# Fitting an antibody to a helix-turn-helix protein from Weaselvirus

Aromatic side chains favor close, greasy contact, whereas arginines need polar partners to make up for the water they lose. The site on this target, a helix-turn-helix DNA binding domain protein from Weaselvirus, mixed the two across its strands and loops, and an antibody Fv had to accommodate both. All structures and outcomes here were computational predictions, with no experimental check.

Target sequence: MDKLKVERSYSYGRHTFVWDETVLLKRSTIDRWVRRWRARAKEDAFTFVQDNRNADGIGSVELHYYFHGVPNARRMDIMEAG

Starting Fv: VH: QVQLLQGGAGLLKPSETLSLTCAVYGGSLSDYNWSWIRQPPGKGLEWIGEILPDGKTYYNPSLESRISISVDTSKNQVFLRVRFVTAADTAVYFCSGGRARSPDSAALAIWGQGTMVTVSS VL: DIVMTQSPLSLPVTPGEPASISCRSSQSLLVFEDINLLVWYLQKPGQAPHLLIYLGSNRFSGVPGRFSGSGSGTDFTLKISRVEVEDVGVYYCMQASDNTDTFGQGTKLEIK

Predicted starting complex, target first:
Amino acid sequence: MDKLKVERSYSYGRHTFVWDETVLLKRSTIDRWVRRWRARAKEDAFTFVQDNRNADGIGSVELHYYFHGVPNARRMDIMEAG
Amino acid sequence: QVQLLQGGAGLLKPSETLSLTCAVYGGSLSDYNWSWIRQPPGKGLEWIGEILPDGKTYYNPSLESRISISVDTSKNQVFLRVRFVTAADTAVYFCSGGRARSPDSAALAIWGQGTMVTVSS
Amino acid sequence: DIVMTQSPLSLPVTPGEPASISCRSSQSLLVFEDINLLVWYLQKPGQAPHLLIYLGSNRFSGVPGRFSGSGSGTDFTLKISRVEVEDVGVYYCMQASDNTDTFGQGTKLEIK
Repeated sequence: MDKLKVERSYSYGRHTFVWDETVLLKRSTIDRWVRRWRARAKEDAFTFVQDNRNADGIGSVELHYYFHGVPNARRMDIMEAG
Repeated sequence: QVQLLQGGAGLLKPSETLSLTCAVYGGSLSDYNWSWIRQPPGKGLEWIGEILPDGKTYYNPSLESRISISVDTSKNQVFLRVRFVTAADTAVYFCSGGRARSPDSAALAIWGQGTMVTVSS
Repeated sequence: DIVMTQSPLSLPVTPGEPASISCRSSQSLLVFEDINLLVWYLQKPGQAPHLLIYLGSNRFSGVPGRFSGSGSGTDFTLKISRVEVEDVGVYYCMQASDNTDTFGQGTKLEIK
């Protein structure tokens, strides 16, 4: 199956990461989300993507940005499904 | 599961320092963001501040110069200190916790029963 | 500073009827397009507050299904589909989107 296990979370300056439920996502869906994050980063000087995935697409991707002057992040932790 | 037991002084004179404790049972301090909230008699809730698992603190700007929040990990306790109290500091004081690394981490999911603090004239 | 405004401040209801409480923020609480940093609490008489709704619309564990949260950005609503006698108390919204937490003034729900 060409799906990966993804844990999603965010960090709002004062709070540690908030975990969503783990979901199974296609590699293409994960890539589409990362492209949207990179597009957002091109339009805002204080927004950037940190992509730490290996060649198999396993690892983490973070989007860093500001909201109300407070640093925030979104994170995907990407693992093999089984 | 996690239970909060509050303690500390309940009657103070003006200019004294308010010291309150919140003992945590059934959980680790490092799993939660810890907050203090107060409620003057007959009035609404006022956030005082919080301390994160890494020790970083955030305070209500109106109180910041007079307050400190700290922890003692050996006793599994959270503390609030309010310096130079006046009658305006008379309130029920609550400790509360939000589970770090949870979808509800910005919310205050567990609460102590509150400590009534009266500052006499 | 983010200001949180609730209405009404007093809400008398008859058991079995619906209730609706409004919370408005002076700035948007919607983070990045999908997460609202808005929380609802109920403080029953003589008790500490307890959590009802987090992230604008998510019901906390153990909260009855008659409670629902809705809205986004600056305008939020807590609804009770059929008010029960045990629902009396003061309802507070709270924002958590900056370096502070800010409560609304509270809405006192009472039985007529």

Numbering runs sequentially along each chain. Antibody residues are marked heavy or light, and unmarked residues belong to the target. Each round was compared with the baseline, the best design up to that point.

## The R14 loop and its neighboring strands

Round 1 made heavy E50->K / heavy S102->P / light L29->R, and predicted affinity was much lower. Heavy E50, in CDR-H2, had formed a salt bridge with R14, while the other positions only grazed the target. The variant could not be placed reliably. Lysine facing arginine plausibly caused repulsion, though the other edits may have contributed.

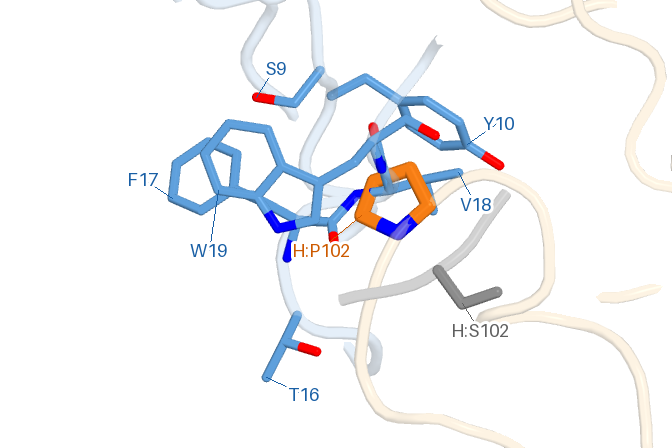
Heavy S102->P is overlaid on the earlier pose near F17, V18 and W19, with the old side chain gray, the new one orange and target residues blue. Here and below, any dashes link polar atoms that lie close in one sampled model; the discussion ignores those that don't recur across predictions.

In round 2, heavy N33->P / heavy P103->A / light L29->I / light L37->P was predicted to be strongly deleterious. Heavy N33 had hydrogen-bonded to H15, heavy P103 had rested against V18 and W19, and light L37 against Y12. No dependable pose emerged. Adding two prolines and removing another may have reshaped CDR-H1, CDR-L1 and CDR-H3 at once.

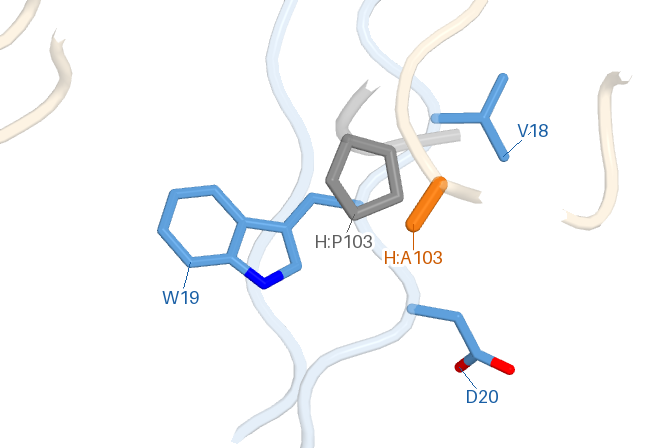
Heavy P103->A is shown with V18, W19 and D20.

Predicted affinity was also lower in round 3, with light S28->I / light L30->I / light D101->E. In CDR-L1, light S28 had made a backbone-mediated hydrogen bond with H68; in CDR-L3, light D101 had paired with R14. Glutamate kept the charge but lengthened its reach. With the new pose uncertain, contacts could not explain the decline.

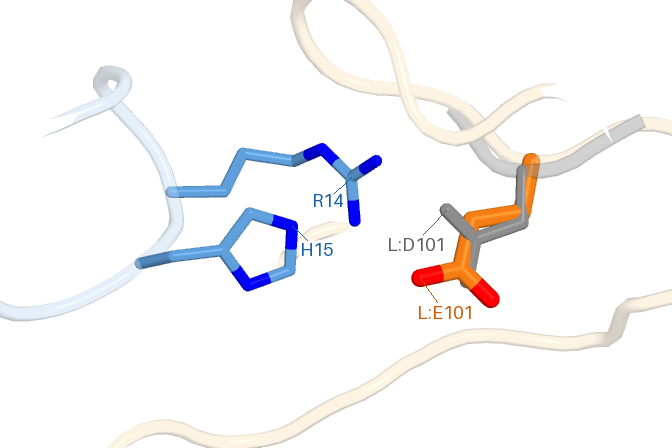
Light D101->E is overlaid on the earlier pose beside R14 and H15.

## The aromatic face

Round 4 combined heavy S102->I / heavy A106->N / light I35->L / light S97->I and was predicted to be harmful. Light I35 had leaned on Y10 and light S97 on F67, while both CDR-H3 residues made only glancing contact. Larger side chains might have crowded the interface, but the variant had no reliable pose.

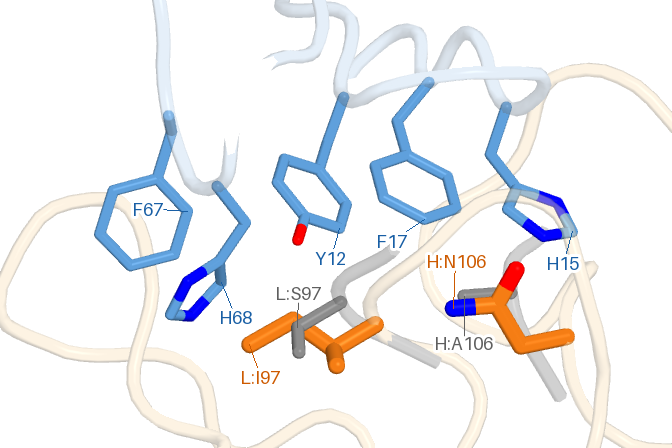
Light S97->I and heavy A106->N are shown with Y12, H15, F17 and F67.

Round 5 tested light S97->P alone, which was predicted to be very harmful. The serine had sat in CDR-L3 against F67, and the proline variant found no convincing placement. Proline removes the backbone NH and restricts rotation, so it probably disturbed a loop that also held R14.

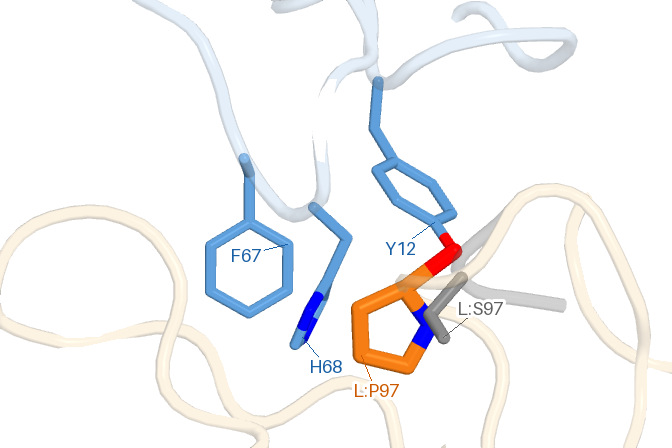
Light S97->P is shown near Y12, F67 and H68.

Round 6 brought heavy S105->H / light D34->L / light I35->F / light D98->G, with lower predicted affinity. The edits removed the acid that paired with R74, enlarged side chains near H15 and Y10, and put flexible glycine where light D98 had a backbone-mediated bond with R14. The pose was uncertain, and no single cause could be assigned.

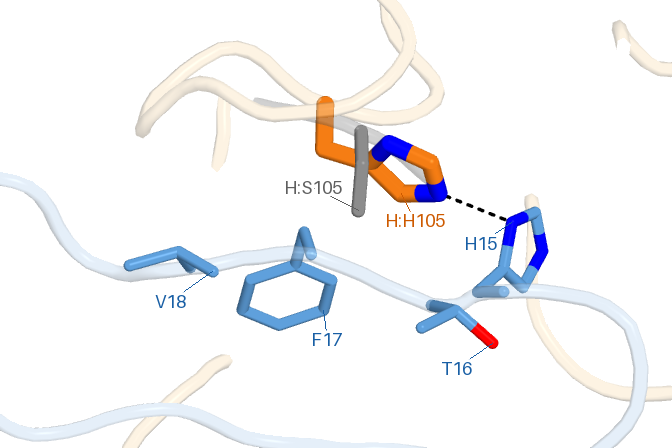
Heavy S105->H is shown with H15, T16, F17 and V18.

Heavy N33->L / light L29->I / light I35->D / light L37->N, in round 7, was predicted to be deleterious. Leucine could not supply the side-chain hydrogen bond to H15, and polar groups replaced the CDR-L1 hydrocarbons that had met Y10 and Y12. Poorer coverage of those rings was a reasonable guess, though no trustworthy pose supported it.

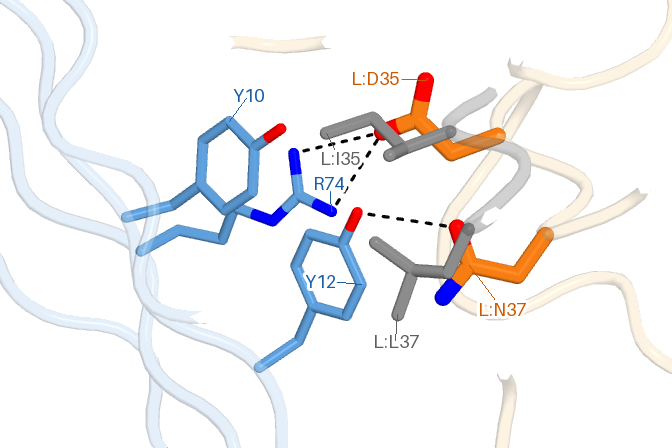
Light I35->D and light L37->N are shown with Y10, Y12 and R74.

## Around the R14 side chain

Round 8, heavy Y58->I, was predicted to be neutral. Isoleucine lay against R14 as the CDR-H2 tyrosine had, suggesting that this contact did not require an aromatic ring. The bond from heavy N33 to H15 disappeared at no evident cost. The starting design remained the baseline.

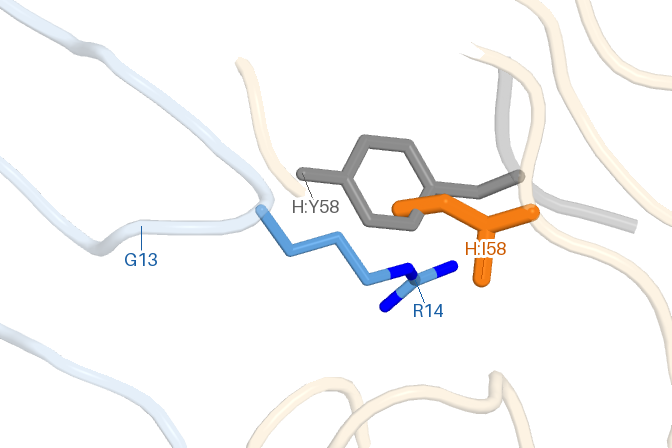
Heavy Y58->I is shown beside G13 and R14.

With light L30->Y / light D34->L / light D101->S in round 9, predicted affinity was higher, and this became the baseline. Light Y30 still only brushed F67, light L34 gave up the R74 salt bridge, and light S101 traded its salt bridge with R14 for a hydrogen bond.

The pose shifted too. Heavy R101 moved from W19 onto T16 and V18, and heavy S102 bonded backbone to backbone with V18, while heavy N33 lost H15 and light I2 lost H68. The new fit may have outweighed the lost charge pairs, but no edit could be credited alone.

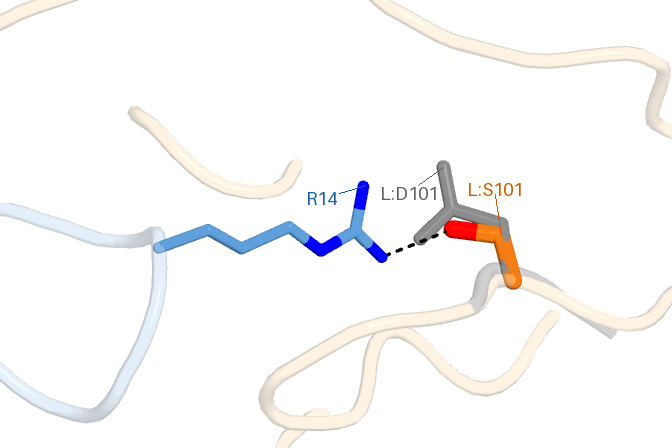
Light D101->S is shown at R14, with the old binder overlaid on the new pose.

Round 10 tried heavy Y58->F / light F32->W / light A96->E / light D98->N, and predicted affinity was far lower. In the new baseline, light F32 touched Y10, W19 and R74, while light A96 and D98 had backbone-mediated bonds with H15 and R14 respectively. Added bulk at light 32 or charge at light 96 might have interfered, but the variant could not be positioned with confidence.

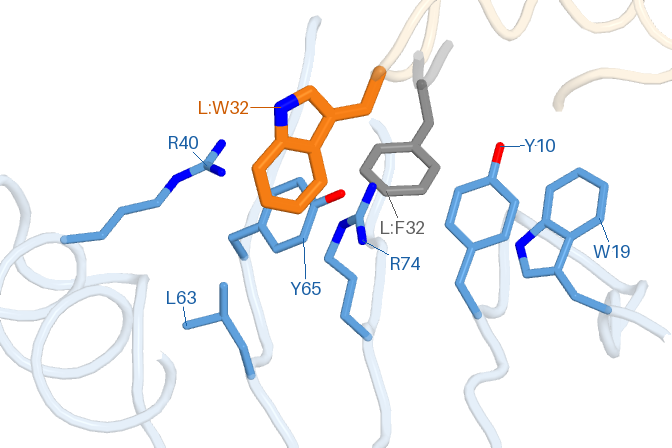
Light F32->W is shown with Y10, W19, Y65 and R74.

## The heavy loops along R14 to D20

In round 11, heavy E50->T / heavy L52->F / heavy R101->I / heavy P103->M was predicted to be severely deleterious. Heavy E50 and L52 had flanked R14, heavy R101 had covered T16 and V18, and heavy P103 had met V18 and D20. No reliable pose remained. As in round 1, a large loss accompanied removal of the heavy E50 charge, though again among other edits.

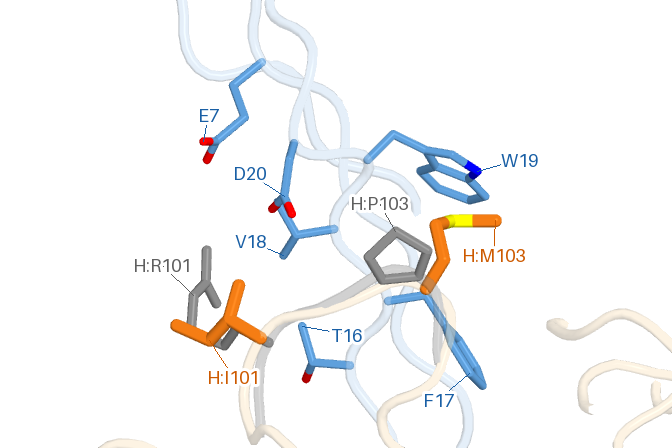
Heavy R101->I and heavy P103->M are overlaid on the earlier pose near T16, V18 and D20.

Round 12, heavy L52->I / heavy S102->D / heavy S105->R / light Y30->F, was predicted to be harmful. Heavy I52 drew back from R14, heavy D102 lost the backbone bond to V18, and light F30 made no lasting contact. Heavy R105 stayed against F17 but bonded to H15 instead of the T16 backbone. Light V31 and I35 also lost Y10, and light L37 lost H15, suggesting a general loosening.

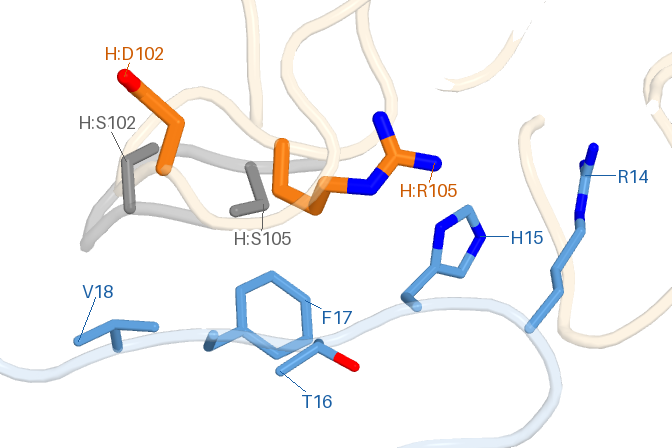
Heavy S105->R and heavy S102->D are shown along R14 to V18.

## CDR-L1 and the tyrosines

Predicted affinity was lower for round 13, heavy S102->G / light F32->I / light A96->P. The glycine and proline preserved the bonds to V18 and H15, but light I32 lay against Y12 and F17, leaving Y10, W19 and R74. Light Y30 gained F67 and H68. As in round 12, light V31 and I35 lost Y10 and light L37 lost H15, which may have mattered more.

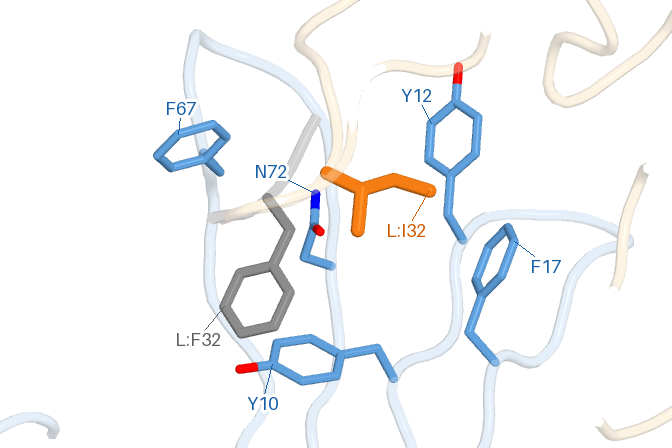
Light F32->I is shown among Y10, Y12, F17 and F67, with the old binder overlaid on the new pose.

Round 14 made the single edit light F32->P, which was predicted to be beneficial and was carried forward. Proline kept Y10 and exchanged W19 and R74 for Y65 and F67. Its neighbor, light E33, now lay against Y10 and formed a salt bridge with R74. The compact, rigid ring probably fitted the aromatic cluster while orienting that acid. The gain came despite lost contacts from light V31 to Y10, light L37 to H15 and light D98 to the R14 backbone.

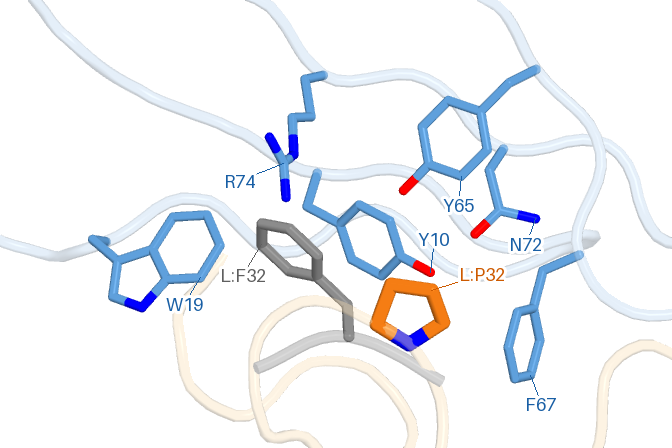
Light F32->P is shown with Y10, Y65, F67 and R74.

## The two CDR3 loops

For round 15, heavy R101->F / heavy D104->Y / light Y30->L / light D98->E gave higher predicted affinity and became the baseline. Heavy F101 gave up a salt bridge with E7 but still covered T16 and V18, a surface suited to a nonpolar ring. Light E98 kept Y12 and V70 and restored the backbone bond with R14. Heavy Y104 made no persistent contact, and light 30, leucine once more, still skimmed F67.

Elsewhere, light L55 in CDR-L2 gained W19, heavy S102 lost its V18 bond, and heavy S105 and light I35 lost F17. The benefit could not be divided among the edits.

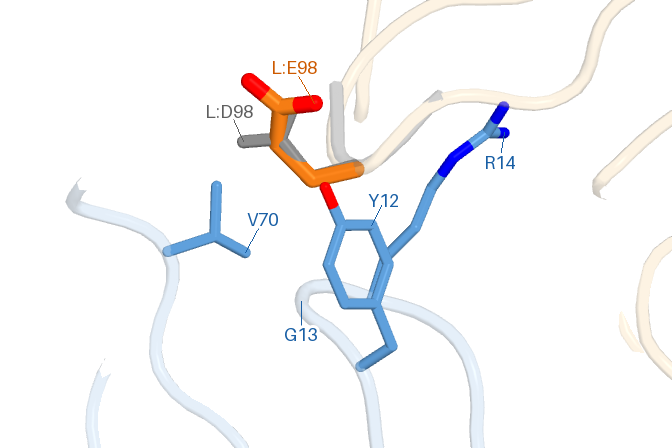
Light D98->E is shown with Y12, G13, R14 and V70.

Round 16, heavy L52->M / heavy R99->S / light S97->N, was predicted to be harmless but no help, so the baseline stood. Methionine kept the contact with R14, and heavy 99 stayed clear of the target. Light N97 retained the backbone-mediated bonds with R14 and H15. Contacts regained by heavy S102 and S105 perhaps offset those lost by heavy F101 and light E98.

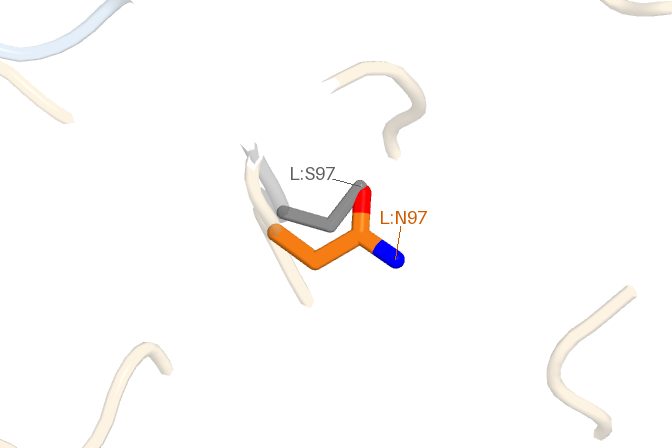
Light S97->N is shown with no target residue close enough to draw.

In round 17, heavy F101->R / heavy S102->G / heavy A107->G was predicted to be deleterious. Arginine recovered the E7 salt bridge and light I35 regained F17, but heavy P103 lost W19 and D20, and light L55 lost W19. Neither glycine changed the contacts at its own position, though their flexibility may have loosened CDR-H3.

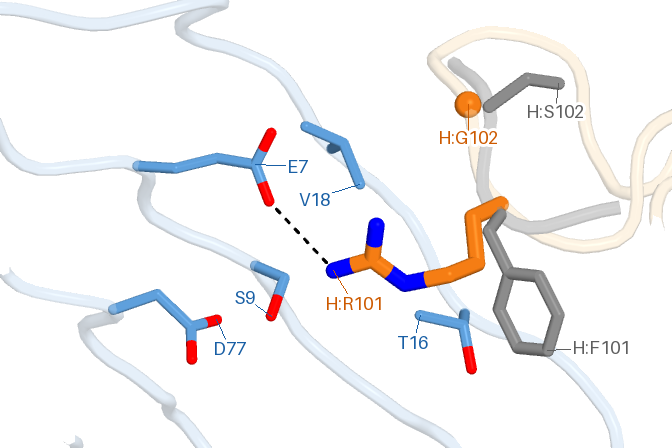
Heavy F101->R and heavy S102->G are shown with E7, T16 and V18.

## What the target wants

The best design came from round 15, with a confidently modelled interface and much higher predicted affinity than the start. It carried heavy R101->F / heavy D104->Y / light F32->P / light D34->L / light D98->E / light D101->S.

Final Fv: VH: QVQLLQGGAGLLKPSETLSLTCAVYGGSLSDYNWSWIRQPPGKGLEWIGEILPDGKTYYNPSLESRISISVDTSKNQVFLRVRFVTAADTAVYFCSGGRAFSPYSAALAIWGQGTMVTVSS VL: DIVMTQSPLSLPVTPGEPASISCRSSQSLLVPELINLLVWYLQKPGQAPHLLIYLGSNRFSGVPGRFSGSGSGTDFTLKISRVEVEDVGVYYCMQASENTSTFGQGTKLEIK

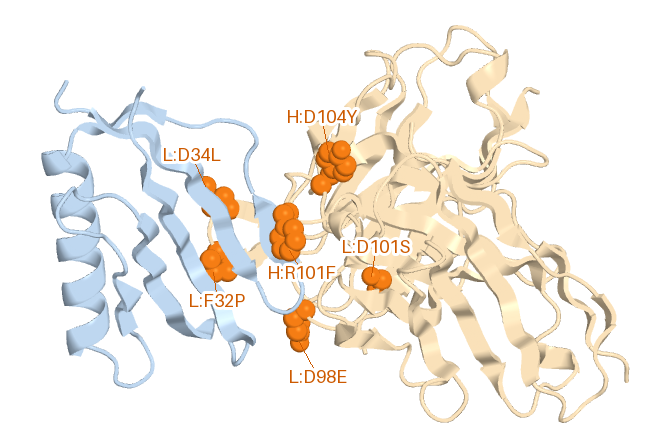
The final complex is shown with the target pale blue, the binder pale orange and the side chains that differ from the start as orange spheres.

The predictions favored surrounding R14 with an acid at heavy 50, hydrophobic side chains at heavy 52 and 58, a small hydrogen-bonding residue at light 101, and backbone bonds from CDR-L3, which also held H15. On the aromatic face, the clearest preference was proline at light 32, against Y10, Y65 and F67, with light E33 pairing with R74. Aliphatic residues at light 31, 35, 37 and 55 covered Y10, Y12, F17 and W19. In CDR-H3, the favored design put phenylalanine over T16 and V18, heavy P103 against W19 and D20, and small residues at heavy 105 and 106 along H15 to F17.

The clearest thing to avoid was proline at light 97. With less certainty, since the edits came in groups, the predictions also disfavored removing the heavy E50 charge, putting polar residues at light 35 and 37, and adding glycines to CDR-H3. Extra salt bridges were no guarantee of higher predicted affinity, and the overall fit of the loops appeared to matter more.